Shaping a minibinder against a Sphingomonas globin

Our starting design is a helical minibinder of 64 residues, which lays its first two helices against a globin domain-containing protein from Sphingomonas.

The target: MTPRQIDLVRDSFVHILFAADEASTIFYDRLFALAPESRALFTNDRTVQGRLFMQTLAKIVTGLTAFEAMRPELRALGRRHVAYGAKDHHYAIIGDALRHVVAQFAGADFDPDTDRAWQDAYGLVAQVMIEASHEPHE

The starting design: MSEHLRALLDLLRRFARKAKERTSDPERIREEIMEFLRTLAPLADDAEDAEEIRRFAEELAREV

Structure prediction before any mutation:
Amino acid sequence: MTPRQIDLVRDSFVHILFAADEASTIFYDRLFALAPESRALFTNDRTVQGRLFMQTLAKIVTGLTAFEAMRPELRALGRRHVAYGAKDHHYAIIGDALRHVVAQFAGADFDPDTDRAWQDAYGLVAQVMIEASHEPHE
Amino acid sequence: MSEHLRALLDLLRRFARKAKERTSDPERIREEIMEFLRTLAPLADDAEDAEEIRRFAEELAREV
Repeated sequence: MTPRQIDLVRDSFVHILFAADEASTIFYDRLFALAPESRALFTNDRTVQGRLFMQTLAKIVTGLTAFEAMRPELRALGRRHVAYGAKDHHYAIIGDALRHVVAQFAGADFDPDTDRAWQDAYGLVAQVMIEASHEPHE
Repeated sequence: MSEHLRALLDLLRRFARKAKERTSDPERIREEIMEFLRTLAPLADDAEDAEEIRRFAEELAREV
């Protein structure tokens, strides 16, 4: 990703932080509409789940400037999601739900360059997680 | 300063800038910045970094 793309992601991301509870609700509602079976993977209270969502997202967004340093944690995250029952097609659905939420709150700030930057950022993250999920697991 | 801490402070600065664009009410701006701290501070590597993030948030809130 270019420095400009990272700026676009970070600037648009802050929009959802002003309505974190609403944003997380919209994200999970879209995720569960697209993949109803995924509901069983989230057993936390909705408030707790929303905070975890925002913390995870903030961690990833801040890590984009040093992505290689984030790689070991993303691999671990991908392995844990296998244990939760996540499949490869769930990653595409998660990416769609995420872009849907950011677009809704960022409005005009979610221009085509910003949309591409989110696709590229999510693509990097998802690829590392998916690759780790297919490795032999001890 | 680590790159991780620098990135967290950068995100906090962007958030504070956006908060000031959304409203002119200084008390509302301070509320938003301090509420965001609850999301951001747990992402710090240690207590010293978390305290630095807190100090920066208070500094940004004072500039309102």

Nothing here has been measured: every structure and every effect on binding is a model's prediction. Target residues are always labelled as such, and all others belong to the binder.

On helix 1, Asp10, Arg14 and Lys18 form salt bridges, while Leu11 and Phe15 meet a hydrophobic patch made of target Phe13, Val14, Leu17 and Phe18. Helix 2 adds Glu32, Phe36 and Leu43. Each mutant is built on the running best, initially this design, and compared with it.

Is binding to the target preserved, improved, or reduced following Asp10Thr?

Prediction: Greatly reduced. Asp10 forms a salt bridge with target Arg10, whereas neutral threonine finds no lasting partner. Nearby, Arg14 also stops packing against target Asp7. The charge pair probably steadies this stretch of helix 1, and aspartate stays.

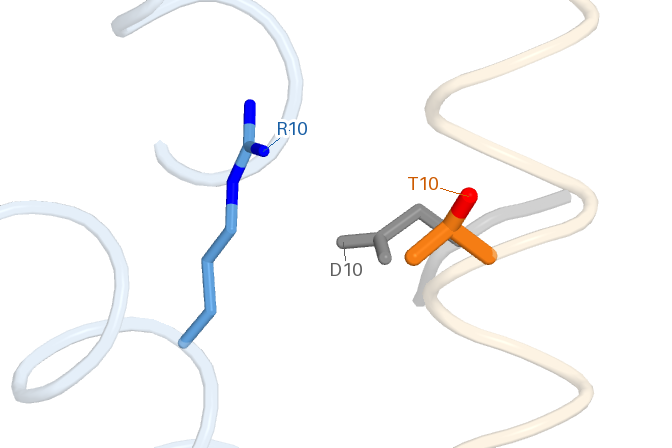
Asp10Thr beside target Arg10, with the old side chain in gray, the new one in orange and the target residue in blue. Only one of the repeated predictions is pictured each time, with dashes for its possible hydrogen bonds; a bond that most other predictions lack is treated as absent in the text.

Before Leu8Val goes on an order sheet, tell me: does it hurt binding?

Prediction: No, it is essentially neutral. Both side chains rest against target Thr62, so leucine's extra carbon seems unnecessary at this helix 1 position. With nothing gained, the running best is unchanged.

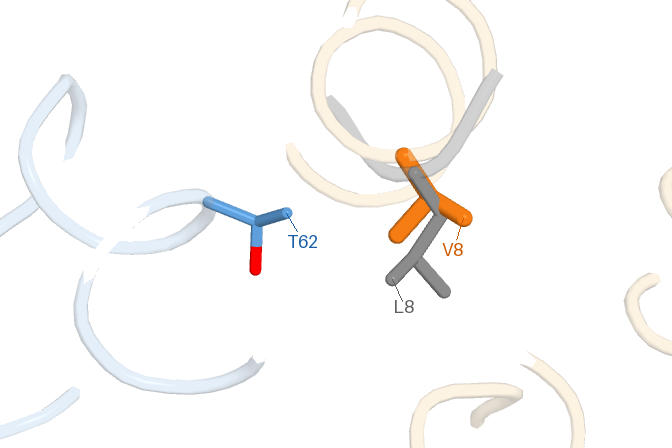
Leu8Val beside target Thr62.

Is there any binding benefit from Leu11Trp?

Prediction: None, it is a liability. Leu11 touches target Phe13 and Thr62. Tryptophan keeps both, reaches target Val14, Leu17, Ala58 and Val61, and hydrogen bonds to the backbone of target Arg10. But Asp10 loses its salt bridge to that arginine, which pairs with Glu3 instead, and Arg14's packing changes. The bulky ring appears to gain contacts at its neighbours' expense, and leucine stays.

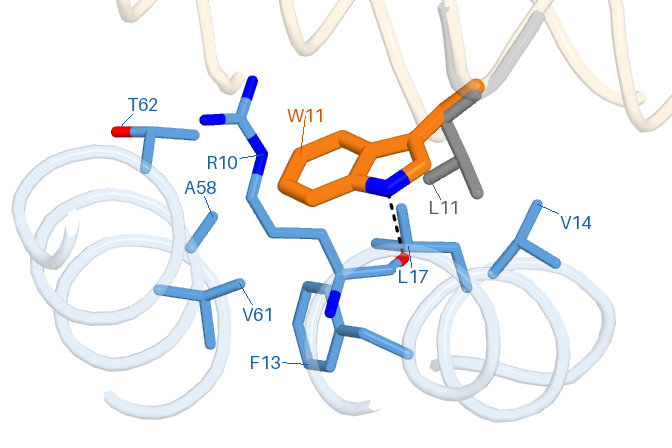
Leu11Trp among target Arg10, Phe13, Val14, Leu17, Ala58, Val61 and Thr62, with the old binder overlaid on the new pose.

Does Arg22Gln help or hurt?

Prediction: It hurts. Arg22, late in helix 1, lies against target Phe18, and glutamine loses that contact. A long, positively charged side chain suits an aromatic ring, which may explain why arginine does better.

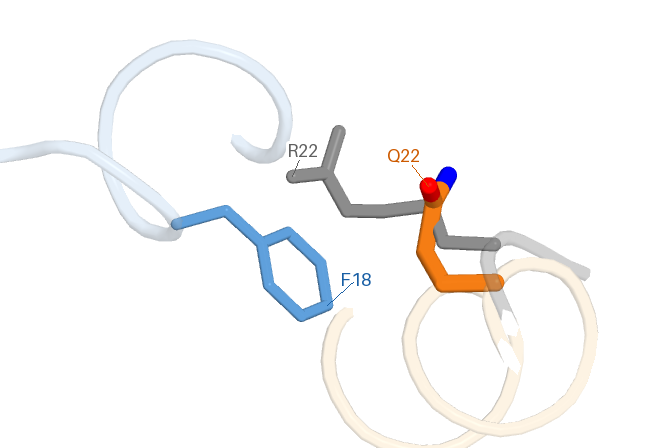
Arg22Gln beside target Phe18.

Is binding preserved, improved, or reduced following Phe36Tyr?

Prediction: Preserved. On helix 2, tyrosine keeps the contact with target Leu17, adds target Phe18 and hydrogen bonds to the backbone of target Val14. His4 gains contacts too, but Phe15 leaves target Leu17, and Lys18 and Ala19 leave target Phe18. Gains and losses seem to cancel, and the mutation is not kept.

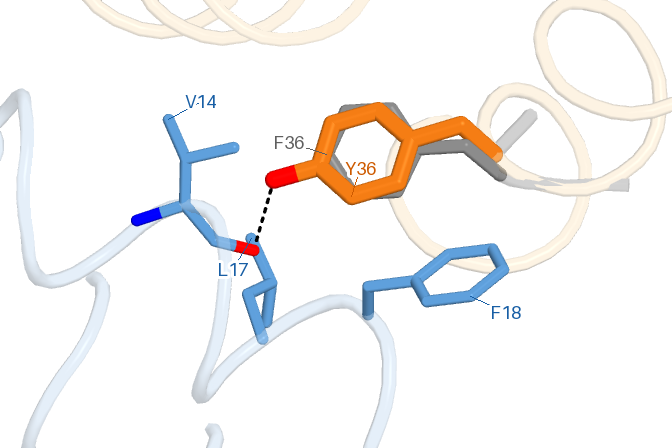
Phe36Tyr with target Val14, Leu17 and Phe18, the old binder overlaid on the new pose.

Tell me, does Leu11Phe together with Leu43Gln hurt binding?

Prediction: Yes, binding suffers badly. Phe11 spreads across more of the hydrophobic patch but gives up target Thr62. Gln43 loses leucine's contact with target Ala58, while staying on target Lys59 and hydrogen bonding to its backbone. Crowding at 11 or polarity at 43 could be responsible, and neither mutation is kept.

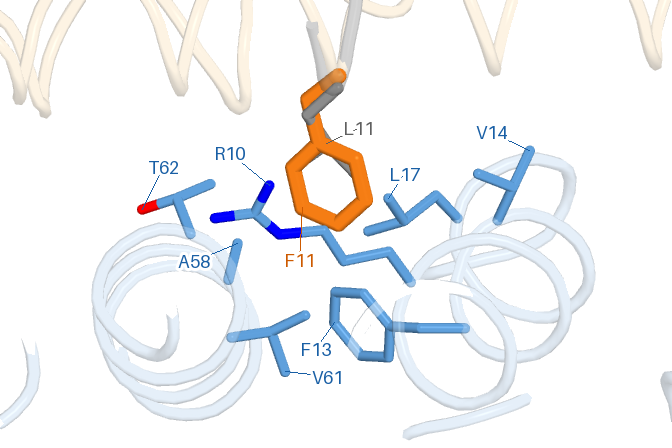
Leu11Phe among target Arg10, Phe13, Val14, Leu17, Ala58, Val61 and Thr62.

Any binding benefit from Leu8Lys?

Prediction: Yes, a benefit. Lysine lies against target Thr62 just as leucine does, so the contacts do not explain the gain. Perhaps a charged tip suits a partly exposed position. This mutant becomes the running best.

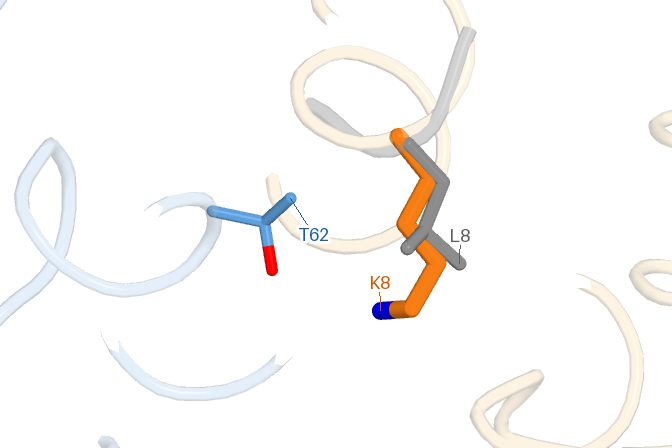
Leu8Lys beside target Thr62.

With Lys8 in place, does Phe36Tyr help or hurt?

Prediction: It hurts a great deal. This time tyrosine touches only target Leu17, as phenylalanine does, and makes no hydrogen bond to the target. Leu11 gains target Val14, while Leu43 loses target Lys59. An unpartnered hydroxyl may be the cost. Notice that a neutral result need not transfer to a new background.

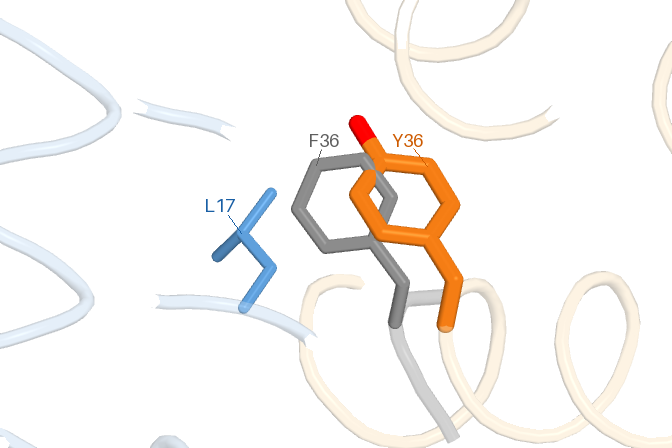
Phe36Tyr beside target Leu17.

Is binding preserved, improved, or reduced following Ala7Thr and Lys18Leu?

Prediction: Sharply reduced. Leu18 still covers target Val14, His15 and Phe18 but cannot replace lysine's salt bridge to target Asp109. Thr7 stays on target Thr62, hydrogen bonds to its backbone and reaches target Arg10, which loses its bridge to Asp10. Either broken charge pair could account for the fall.

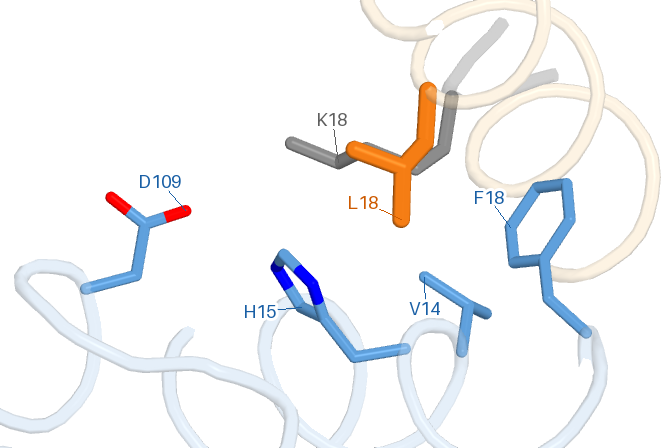
Lys18Leu with target Val14, His15, Phe18 and Asp109.

Before we order Glu3Ala, Asp10Gln and Phe15Gln together, do they hurt binding?

Prediction: Yes, severely. The original residues supply a hydrogen bond to target Thr65, the bridge to target Arg10 and an aromatic cover for the hydrophobic patch. The mutant cannot be placed reliably on the target, so we cannot read its new contacts or divide the blame.

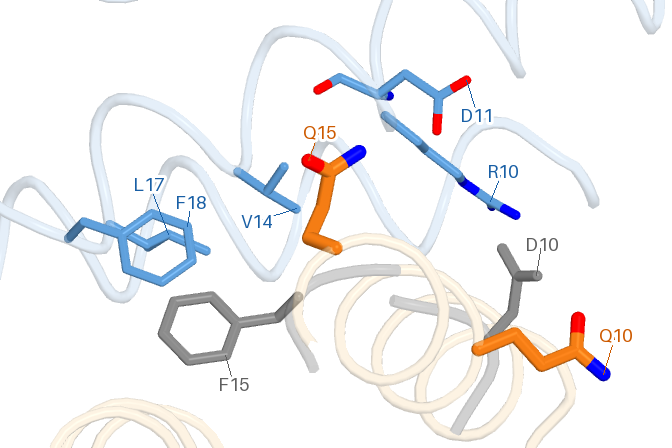
Phe15Gln and Asp10Gln, overlaid on the earlier design's pose, with target Arg10, Asp11, Val14, Leu17 and Phe18.

Is there any benefit from Glu35Gly?

Prediction: No benefit, no harm. Neither residue at this helix 2 position holds a contact with the target. Glycine can loosen a helix, but no cost shows here. The running best still carries only Leu8Lys.

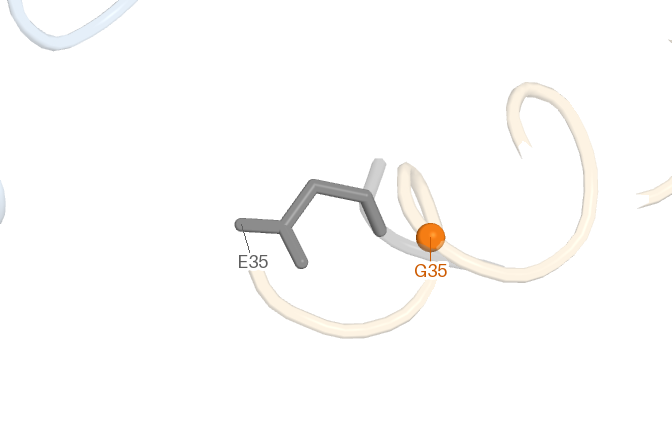
Glu35Gly, with no target residue near enough to draw.

Does Arg22Gln help or hurt on the Lys8 background?

Prediction: It hurts again. The contact with target Phe18 disappears, and now Phe15 also loses target Val14 and Lys18 its bridge to target Asp109. Agreement across two backgrounds suggests that Arg22 helps anchor this end of the helix.

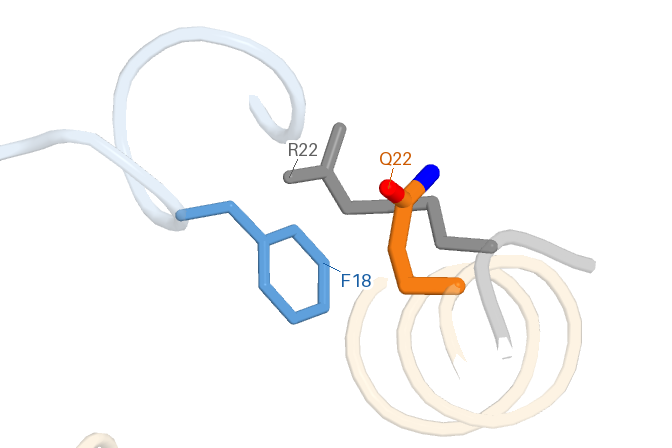
Arg22Gln next to target Phe18.

Is binding preserved, improved, or reduced following Phe36Gln and Pro42Thr?

Prediction: Much reduced. Gln36 still touches target Leu17 and adds a hydrogen bond to its backbone, while position 42 only grazes target Gln55 either way. The bond is probably poor compensation for a hydrophobic ring, though replacing proline may also alter helix 2.

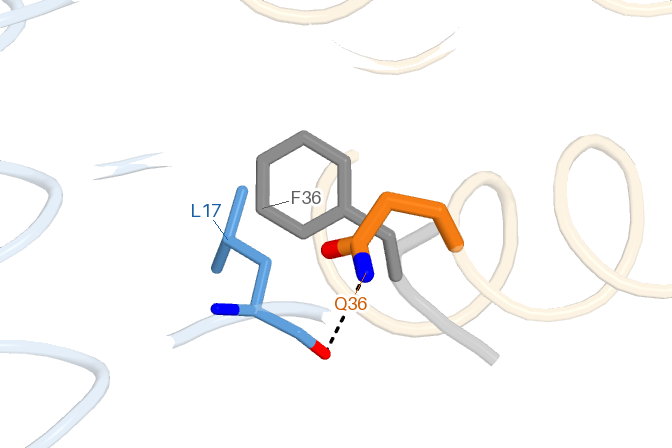
Phe36Gln beside target Leu17.

Tell me, does the combination of Glu3Pro, Ile29Val and Thr39Phe hurt binding?

Prediction: No, it actually helps. On helix 2, Thr39 scarcely reaches target Met54, Gln55 and Ala58, whereas phenylalanine settles against them and target Leu17. Leu11 also gains target Leu17, while Leu43 gives up target Ala58. Pro3 trades the hydrogen bond to target Thr65 for a faint touch on target Ala66, and position 29 stays off the interface. Better filling by Phe39 is a plausible cause, but no mutant isolates it. All three mutations join the running best.

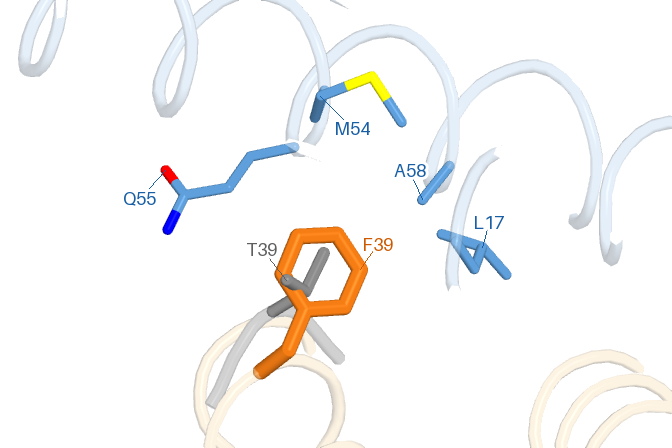
Thr39Phe with target Leu17, Met54, Gln55 and Ala58.

Any binding benefit from Ala7Leu?

Prediction: None, it is a serious liability. Leucine keeps alanine's contact with target Thr62, but Lys8 loses its own. Asp10's bridge to target Arg10 breaks, as does a hydrogen bond from Arg14 to the backbone of target Asp7. There seems to be little room for bulk here.

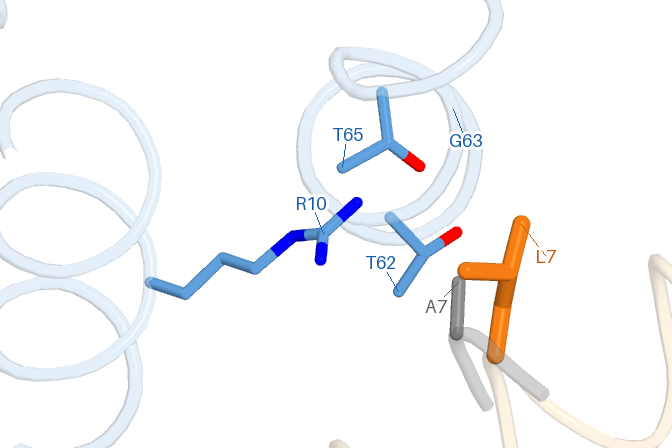
Ala7Leu with target Arg10, Thr62, Gly63 and Thr65.

Do His4Gln and Ala7Gly together help or hurt?

Prediction: They help. Position 4 only brushes target Ala69, before and after. Where alanine rests on target Thr62, glycine just skims target Arg10 and Thr62, and Pro3 now settles on target Ala66. Less bulk at 7 may let helix 1 seat better, consistent with the threonine and leucine mutants, though Gln4 could contribute. Both mutations are carried forward.

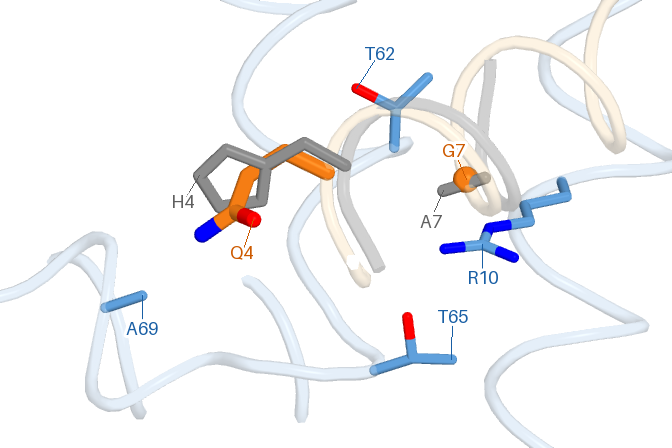
Ala7Gly and His4Gln with target Arg10, Thr62, Thr65 and Ala69.

Is binding preserved, improved, or reduced following Glu32Gln?

Prediction: Preserved. These similarly sized side chains both reach from helix 2 to target Phe18, so the charge appears dispensable. The running best keeps glutamate.

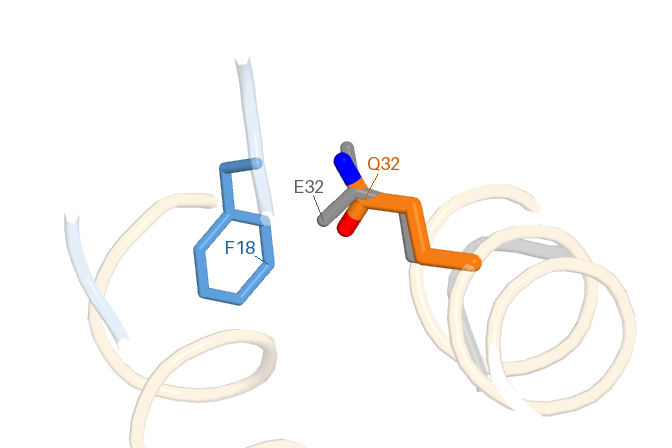
Glu32Gln beside target Phe18.

Before Lys18Ala, Phe36Gln and Ala57Gly go on the order sheet as one mutant, do they hurt binding?

Prediction: Yes, heavily. Ala18 loses target Phe18 and Asp109 and hardly reaches target Val14 and His15. Gln36 lets go of target Leu17, while position 57, on helix 3, has no lasting contact either way. The binder shifts, gaining some helix 1 contacts as Pro3 and Glu32 lose theirs. The losses at 18 and 36 are the likely causes, though glycine could also weaken the fold.

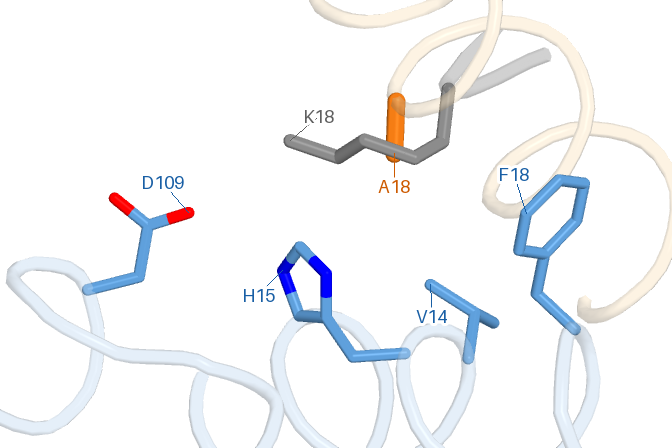
Lys18Ala with target Val14, His15, Phe18 and Asp109.

Is there any binding benefit from Arg14Trp?

Prediction: None, it is a major liability. Arg14 forms salt bridges with target Asp7 and Asp11. Tryptophan touches target Asp11 and Val14 and hydrogen bonds to that aspartate's backbone, but offers no charge. Phe15 also loses target Val14, and Lys18 loses target His15. This acidic spot appears to need a positive partner, and arginine stays.

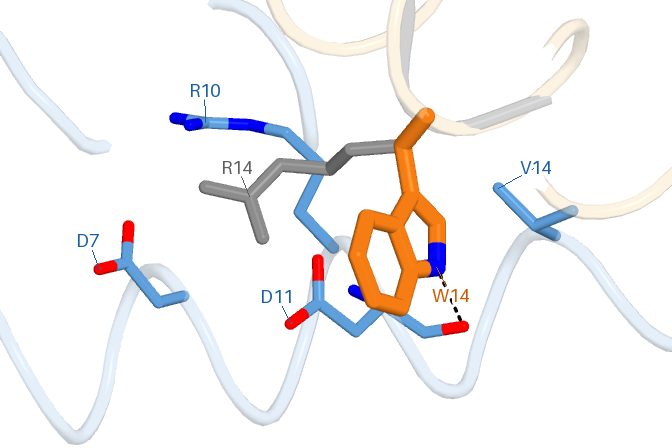
Arg14Trp with target Asp7, Arg10, Asp11 and Val14.

The best design overall carries Glu3Pro, His4Gln, Ala7Gly, Leu8Lys, Ile29Val and Thr39Phe. It is predicted to bind far better than the start, with a confidently modelled interface.

Its sequence: MSPQLRGKLDLLRRFARKAKERTSDPERVREEIMEFLRFLAPLADDAEDAEEIRRFAEELAREV

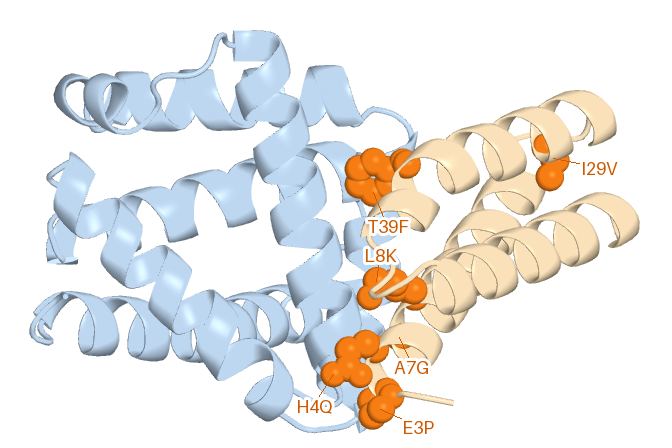
The final complex, with the target in pale blue, the binder in pale orange and side chains that differ from the start as orange spheres.

So what does this target want? The predictions favor matched charges along helix 1: Asp10 for target Arg10, Arg14 for target Asp7 and Asp11, and probably Lys18 for target Asp109. They also favor Arg22 on target Phe18, lysine at 8 and a very small residue at 7. For the hydrophobic surface around target Leu17, they favor leucine at 11 and phenylalanines at 15, 36 and 39, although the evidence for 15 and 39, as for 18, comes only from combined mutations.

Positions 32 and 35 tolerate the changes tried. What the predictions warn against is bulk at 7 or 11, polar replacements for the phenylalanines, and any new packing that costs a salt bridge.